# Designing a nanobody against a coiled coil domain-containing protein

The target is a coiled coil domain-containing protein from Halomonadaceae.

Target sequence: MNKRDDFIERMKANLEAWNAEIDILAAKAREAGDEARVKYHDDIERLKQRRDETRELLEELQQTSEAAWGTLRQGLEESWERLRKAFADASSHFK

Starting nanobody, numbered sequentially along the chain: QVQLVESGGGLVQAGGSLRLSCAASGSISSIKTYGWYRQAPGKQRDFLAVITSSGGTNYADSVKGRFTISRDNAKNTAYLQMNSLKVEDTAVYYCAARLEGGILFDYWGQGTQVTVSS

Computed backbone of the complex, before any changes:
Amino acid sequence: MNKRDDFIERMKANLEAWNAEIDILAAKAREAGDEARVKYHDDIERLKQRRDETRELLEELQQTSEAAWGTLRQGLEESWERLRKAFADASSHFK
Amino acid sequence: QVQLVESGGGLVQAGGSLRLSCAASGSISSIKTYGWYRQAPGKQRDFLAVITSSGGTNYADSVKGRFTISRDNAKNTAYLQMNSLKVEDTAVYYCAARLEGGILFDYWGQGTQVTVSS
């Protein structure tokens, strides 16, 4: 098993967990009522956008040759950090 | 500095039940999310369920209604109750943990084999 395939498998597993946690957060917003949903709509949508960006970079990494792998890996790592920050921002409203 | 140890796997007949445990040790007060995954031979690792520190849960569609994730913070343990088991549930089951402030599941158990016979 090469290092790229192992890395991609780990990243896919993490993306699935983040998808699940985003759904939990969105459900909390709906339970808090219409005011909370409207107030935090942009935060939830930004979070979903960061998730989609991370997914797209991961898919691109799966198709990338060795020569470009390092640059895309760095981009993926930055995308994960943006996702984490977006989640922390959105979740701060409910804790 | 978190170690995870799964237990509770084994051989069970279809329609049966098993309860998996994931005992956490080390700096366990910082665990934000536990997750359960499984991997069958020749397949990718499948997401099953997560539970957050606030008790929120979510499940993959394939196990919703049959599997229940829970955690006992006093025992620093996560659980996966598996009911109505099917042959297709045969796999190695893994517990994973993500720390508060963390980005990724950095801690994984060794896995426990579950085999469902018809």
């Amino acid at each position: 098993m090469n290092k790229r395939d192992d890395f991609i498998e780990r990243m896919k597993a993490n993306l699935e967990a983040w998808n699940a946690e985003i759904d939990i957060l969105a459900a909390k917003a709906r339970e808090a009522g219409d005011e909370a949903r409207v107030k935090y709509h942009d935060d939830i949508e930004r979070l979903k956008q960061r998730r989609d960006e991370t997914r797209e970079l991961l898919e691109e990494l799966q198709q990338t040759s060795e020569a470009a792998w390092g640059t895309l890996r760095q981009g993926l790592e930055e995308s994960w950090e943006r996702l984490r920050k977006a989640f922390a921002d959105a979740s701060s409203h409910f804790k | 500095q978190v170690q995870l140890v799964e237990s509770g796997g084994g051989l069970v007949q279809a329609g049966g039940s098993l309860r998996l445990s994931c005992a956490a040790s080390g700096s366990i007060s910082s665990i934000k999310t536990y997750g359960w995954y499984r991997q069958a031979p020749g397949k990718q690792r499948d997401f099953l369920a997560v539970i957050t520190s606030s008790g929120g849960t979510n499940y993959a569609d394939s196990v919703k209604g049959r599997f229940t994730i829970s955690r006992d913070n006093a025992k620093n343990t996560a659980y996966l109750q598996m009911n109505s088991l099917k042959v297709e549930d045969t796999a190695v089951y893994y517990c994973a943990a993500r720390l508060e402030g963390g980005i990724l599941f950095d801690y994984w158990g060794q896995g426990t084999q579950v085999t469902v016979s018809s």

All structures and binding effects here are computed estimates that only experiments could confirm.

## CDR1 and CDR2

The first trial changes serine 54 to leucine in the binder's CDR2, and the variant ranks far lower than the starting design. Ser54 hydrogen-bonds to the target's Lys28, whereas the leucine variant cannot be placed reliably on the target. A hydrocarbon side chain cannot make that bond, and its extra bulk may also be unwelcome.

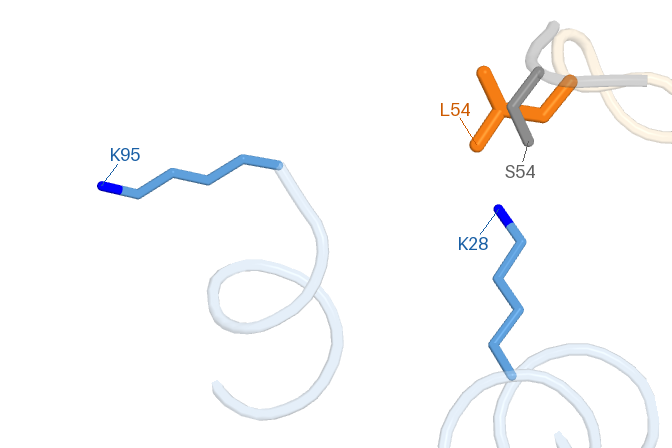
Serine 54 to leucine near target Lys28 and Lys95, with the old side chain gray, the new one orange and target residues blue. The close-ups each come from a single predicted structure, whose polar contacts are dashed; a bond that most other predictions lack is treated as absent in the text.

Changing threonine 33 to histidine in CDR1 greatly reduces predicted binding. Thr33 both rests against the target's Glu21 and hydrogen-bonds to it. With histidine, no convincing complex emerges. Although its ring can donate a hydrogen bond, it probably does not fit where the compact threonine does.

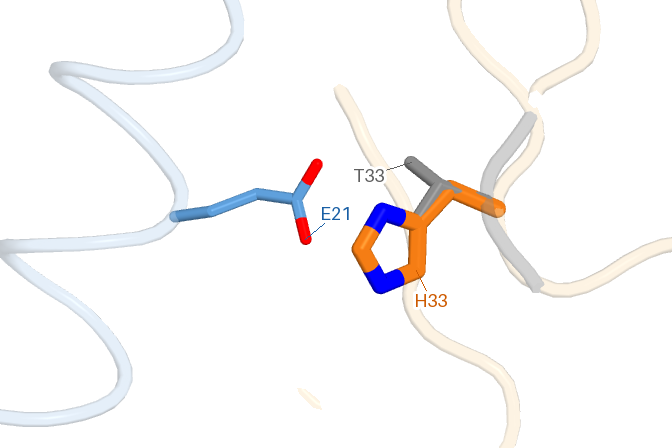
Threonine 33 to histidine beside target Glu21, with the variant laid onto the earlier pose.

Next comes threonine 57 to alanine in CDR2, which ranks higher. Both residues only graze the target's Ile24. Elsewhere, the binder's Phe105 gains side-chain contact with target Asn14, but the local contacts do not explain the improvement. The Ala57 variant becomes the best design so far.

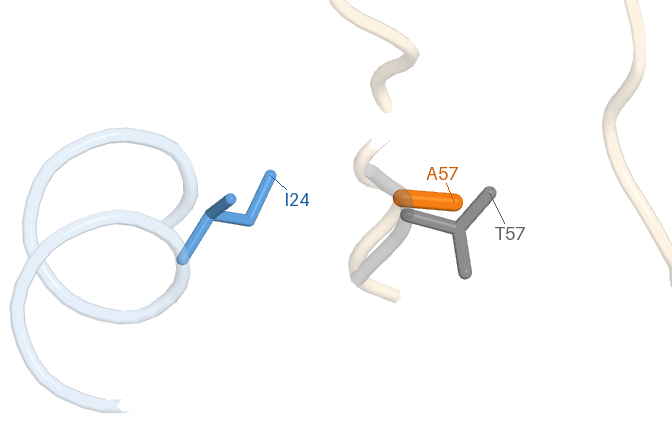
Threonine 57 to alanine near target Ile24.

## The CDR3 hydrophobic patch

A trial in CDR3 pairs isoleucine 103 to leucine with phenylalanine 105 to alanine. Predicted binding is sharply reduced. Ile103 lies against the target's Trp80, Glu81 and Arg84, and Phe105 against Asn14 and Ala17. Their backbones hydrogen-bond to target Trp18 and Asn14, respectively. The variant's placement is uncertain, perhaps from losing the aromatic ring or moving the side-chain branch, but the two effects cannot be separated.

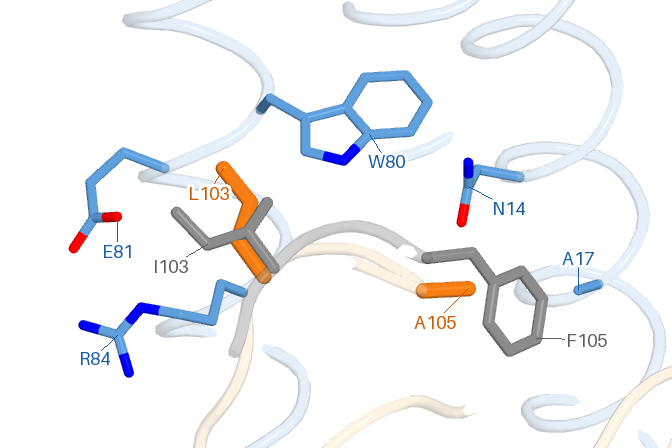
Isoleucine 103 to leucine and phenylalanine 105 to alanine, with target Asn14, Ala17, Trp80, Glu81 and Arg84.

On its own, isoleucine 103 to lysine ranks far below the best design so far. The contacts made by Ile103 give way to an unresolved binding arrangement. Lysine might seem a good partner for the target's Glu81, but it also brings a positive charge near Arg84 and a flexible chain against Trp80. The site appears to prefer compact, nonpolar contact.

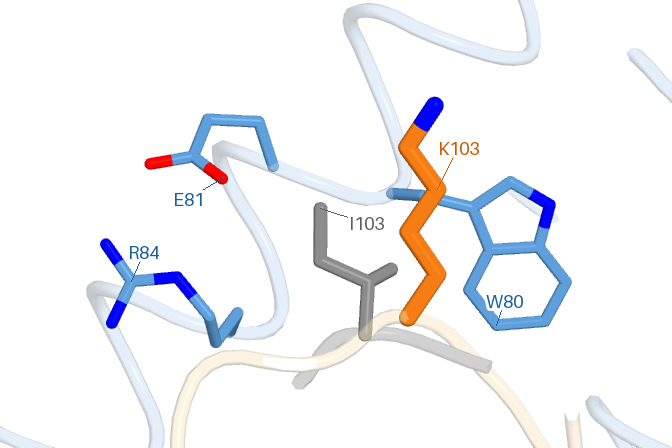
Isoleucine 103 to lysine, laid onto the earlier pose, beside target Trp80, Glu81 and Arg84.

## The helix face from Trp18 to Glu31

With asparagine 58 to tryptophan in CDR2, predicted binding is much reduced. Asn58 hydrogen-bonds to the backbone of the target's Ala20 and nestles against Ala20 and Ile24. The tryptophan variant has no dependable docking position. An amide this close to the helix backbone probably leaves little room for a double ring.

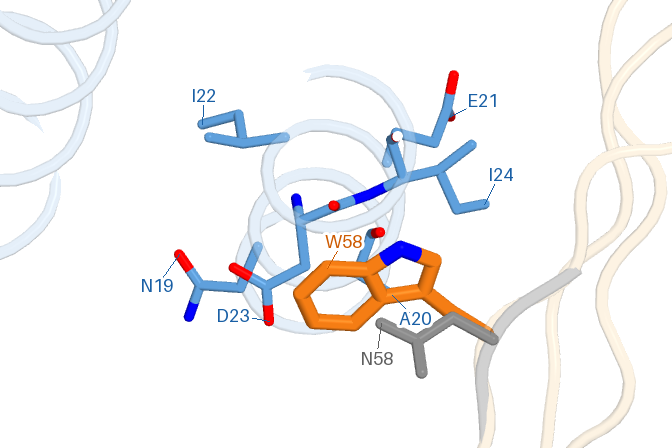
Asparagine 58 to tryptophan, laid onto the earlier pose, along target residues Asn19 to Ile24.

Alanine 57 to isoleucine, together with arginine 98 to leucine in CDR3, ranks much lower. Ala57 is peripheral, but Arg98 lies against the target's Trp18 and forms a salt bridge with Glu21. No clear binding mode remains. Leucine cannot pair with the glutamate, a plausible cause, though the added bulk at position 57 may contribute.

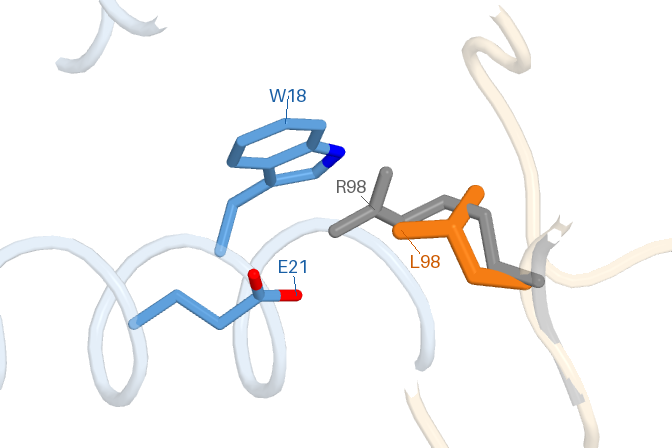
Arginine 98 to leucine, laid onto the earlier pose, with target Trp18 and Glu21.

Changing glycine 56 to tryptophan in CDR2 reduces predicted binding. Glycine just brushes the target's Ile24, while tryptophan spreads over Ile24, Ala27, Lys28 and Glu31. Meanwhile, the binder's Thr52 loses its contact with target Glu21. The ring may displace the loop, or the loop may need glycine's backbone freedom. A larger footprint need not make a better interface.

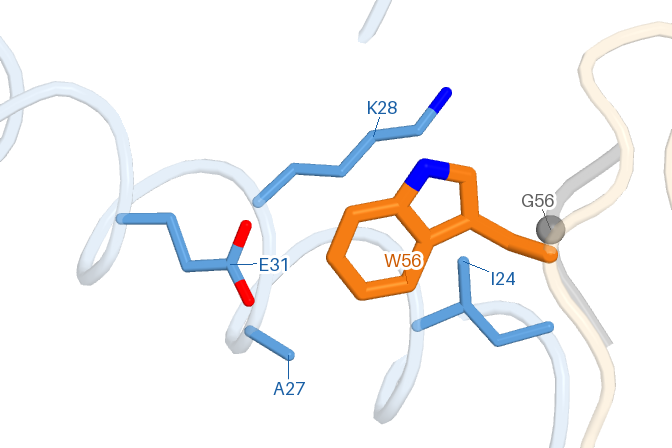
Glycine 56 to tryptophan, with target Ile24, Ala27, Lys28 and Glu31.

Serine 54 to leucine is tried again, now in the design carrying Ala57, and ranks far lower. As before, the serine's hydrogen bond to target Lys28 is removed and the complex is poorly defined. Alanine at position 57 does not make leucine acceptable here.

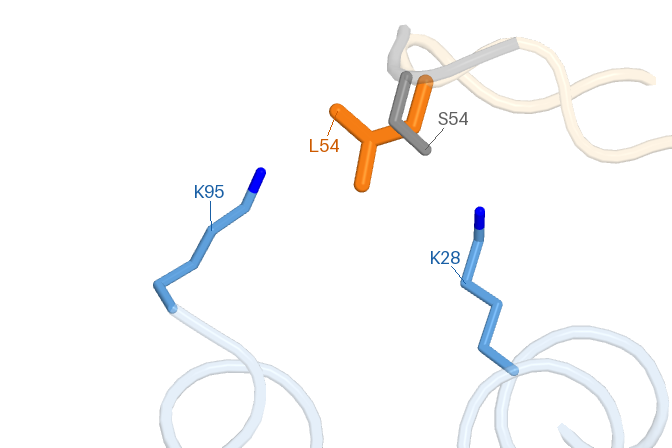
Serine 54 to leucine in the Ala57 design, near target Lys28 and Lys95.

Serine 54 to glycine, combined with glycine 102 to tyrosine in CDR3, also greatly reduces predicted binding. Gly54 gives up the bond to target Lys28, and Tyr102, like the glycine before it, only skims target Trp18 and Arg84. Binder Gln44 and the Phe47 backbone gain hydrogen bonds to target Lys12 and Glu16, respectively, while binder Thr52 loses contact with Glu21. This suggests a shifted binder, for which either substitution could be responsible.

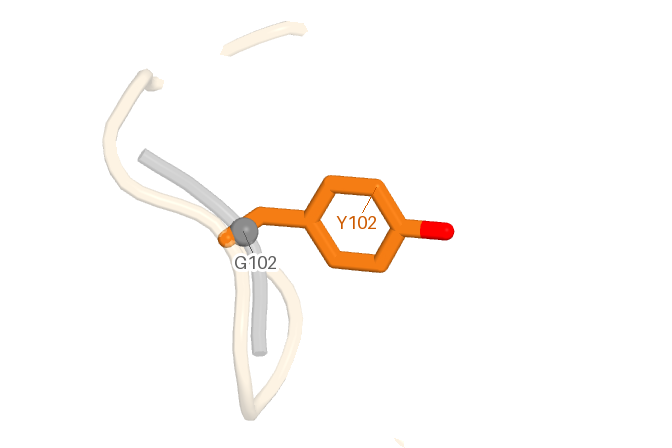
Glycine 102 to tyrosine, with no target residue close enough to be drawn.

## CDR3 beside Trp18 and Trp80

The combination of arginine 98 to glutamate and isoleucine 103 to phenylalanine ranks far lower. The original residues supply the salt bridge to target Glu21 and the contact with Trp80, while the variant settles into no credible arrangement. Glu98 would be expected to repel Glu21, and Phe103 may be too large for its site. This trial cannot distinguish the two.

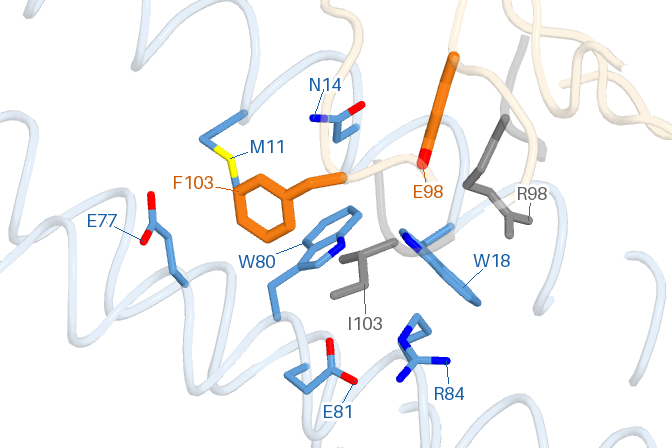
Isoleucine 103 to phenylalanine and arginine 98 to glutamate, with target residues including Trp18, Trp80, Glu81 and Arg84.

Glycine 101 to aspartate with isoleucine 103 to valine improves predicted binding. Val103 keeps the backbone hydrogen bond to the target's Trp18 and the contacts with Trp80 and Arg84, though not Glu81 in this model. Valine retains isoleucine's branching next to the backbone with one carbon fewer. Asp101 could be attracted to Arg84, but like Gly101 it makes only marginal contact. Neither substitution can be credited alone, and both enter the best design so far.

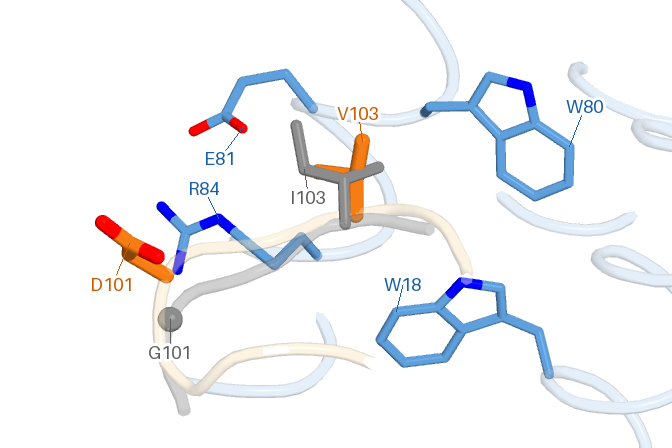
Isoleucine 103 to valine and glycine 101 to aspartate, with target Trp18, Trp80, Glu81 and Arg84.

## Packing along the target helix

Back in CDR2, threonine 52 to leucine ranks higher. Threonine sits against the target's Glu21, and leucine keeps that contact while reaching Ile24. The likely benefit is that a longer nonpolar side chain covers both the isoleucine and the hydrocarbon part of the glutamate. Leu52 is carried forward with Ala57, Asp101 and Val103.

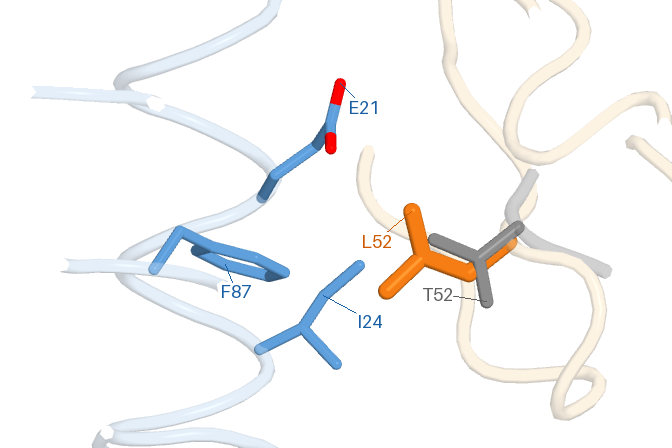
Threonine 52 to leucine, with target Glu21, Ile24 and Phe87.

Predicted binding is heavily reduced by alanine 57 to leucine together with leucine 104 to aspartate in CDR3. Leu104 fits against the target's Met11, Asn14 and Trp80, whereas Ala57 hardly reaches Ile24. The variant cannot be positioned with confidence. Burying a charge beside methionine and tryptophan would be costly, although an effect of Leu57 is not excluded.

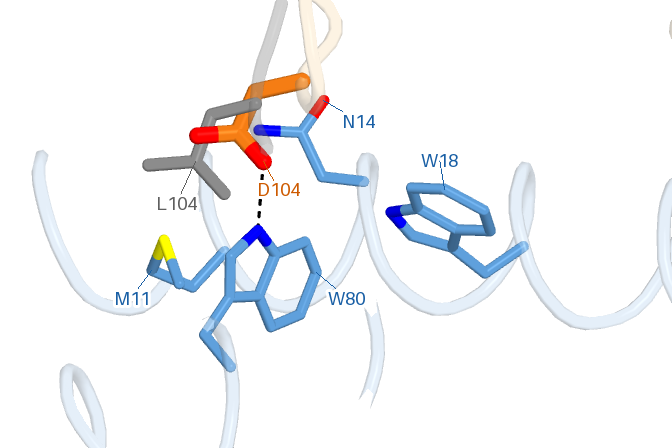
Leucine 104 to aspartate, with target Met11, Asn14, Trp18 and Trp80.

The substitution leucine 52 to asparagine ranks lower than the best design so far. Leucine's close contacts with target Glu21 and Ile24 become glancing ones. Asparagine is similar in shape but polar, which supports the inference that this position benefits from a nonpolar surface.

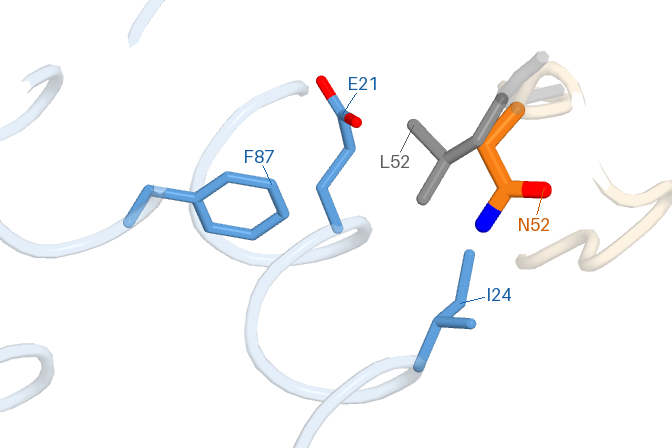
Leucine 52 to asparagine, with target Glu21, Ile24 and Phe87.

When leucine 52 to serine accompanies valine 103 to glycine, predicted binding is greatly reduced. Ser52 leaves the target's Glu21 and Ile24 and only grazes Lys28. Gly103 keeps the backbone bond to target Trp18 but loses valine's contacts with Trp80, Glu81 and Arg84, all present in the best design so far. Binder Thr33 lets go of Glu21, Val50 shifts from target Ala17 to Glu21, and the Phe47 backbone bonds to target Glu16. Stripping two nonpolar side chains together seems to let the interface slip.

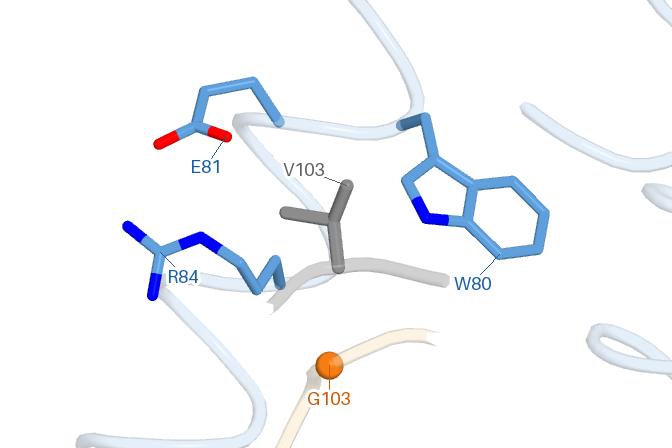
Valine 103 to glycine, with target Trp80, Glu81 and Arg84.

Valine 50 to leucine in CDR2, paired with arginine 98 to serine, ranks far lower. Val50 rests on the target's Ala17, and Arg98 engages Trp18 and Glu21. The variant yields no trustworthy complex. Serine lacks arginine's reach and charge, and leucine may crowd the helix, so either could account for the result.

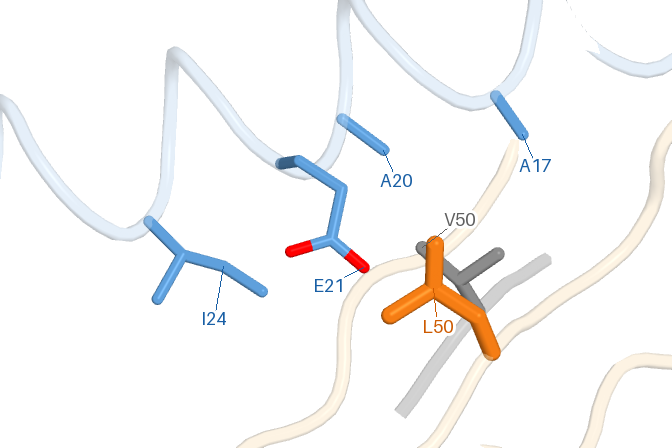
Valine 50 to leucine, with target Ala17, Ala20, Glu21 and Ile24.

## What the target wants from a binder

The best design overall carries threonine 52 to leucine, threonine 57 to alanine, glycine 101 to aspartate and isoleucine 103 to valine. It ranks far higher than the starting design, and its predicted interface is moderately confident.

Final sequence: QVQLVESGGGLVQAGGSLRLSCAASGSISSIKTYGWYRQAPGKQRDFLAVILSSGGANYADSVKGRFTISRDNAKNTAYLQMNSLKVEDTAVYYCAARLEDGVLFDYWGQGTQVTVSS

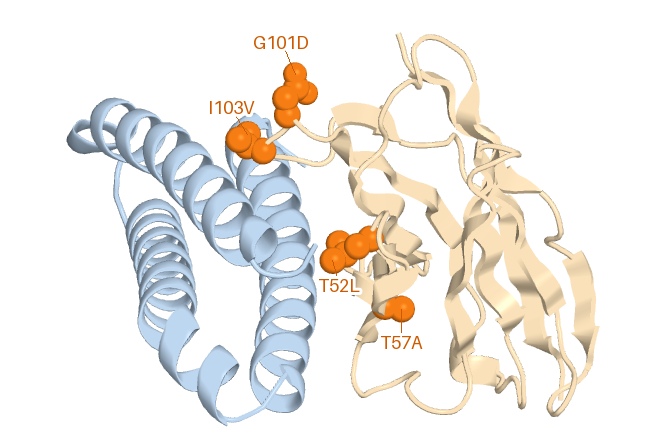
The final complex, with the target pale blue, the binder pale orange and side chains that differ from the start as orange spheres.

The predictions favor nonpolar side chains of moderate size at two sites. Binder Leu52 covers target Glu21 and Ile24, and outranks both threonine and asparagine. In CDR3, Val103 and Leu104 flank target Trp80, with valine or isoleucine preferred at 103. Backbone hydrogen bonds from binder positions 103 and 105 tie this loop to target Trp18 and Asn14. Binder Tyr37, Phe47, Val50 and Phe105 line the helix around its small Ala13, Ala17 and Ala20.

They also favor keeping the polar partners: binder Thr33 and Arg98 for target Glu21, and Asn58 for the Ala20 backbone. Every variant lacking Arg98 ranks far lower, though each carries a second substitution. Serine remains the preferred residue at binder position 54, even though its bond to target Lys28 is not among the final contacts. Alanine is favored at 57, while the benefit of Asp101 is not separated from that of Val103.

The predictions argue against large rings at binder positions 33, 56 and 58, and against leucine at 54 or lysine at 103. Less directly, they discourage a charge at 104 and shrinking the nonpolar side chains that hold the interface together.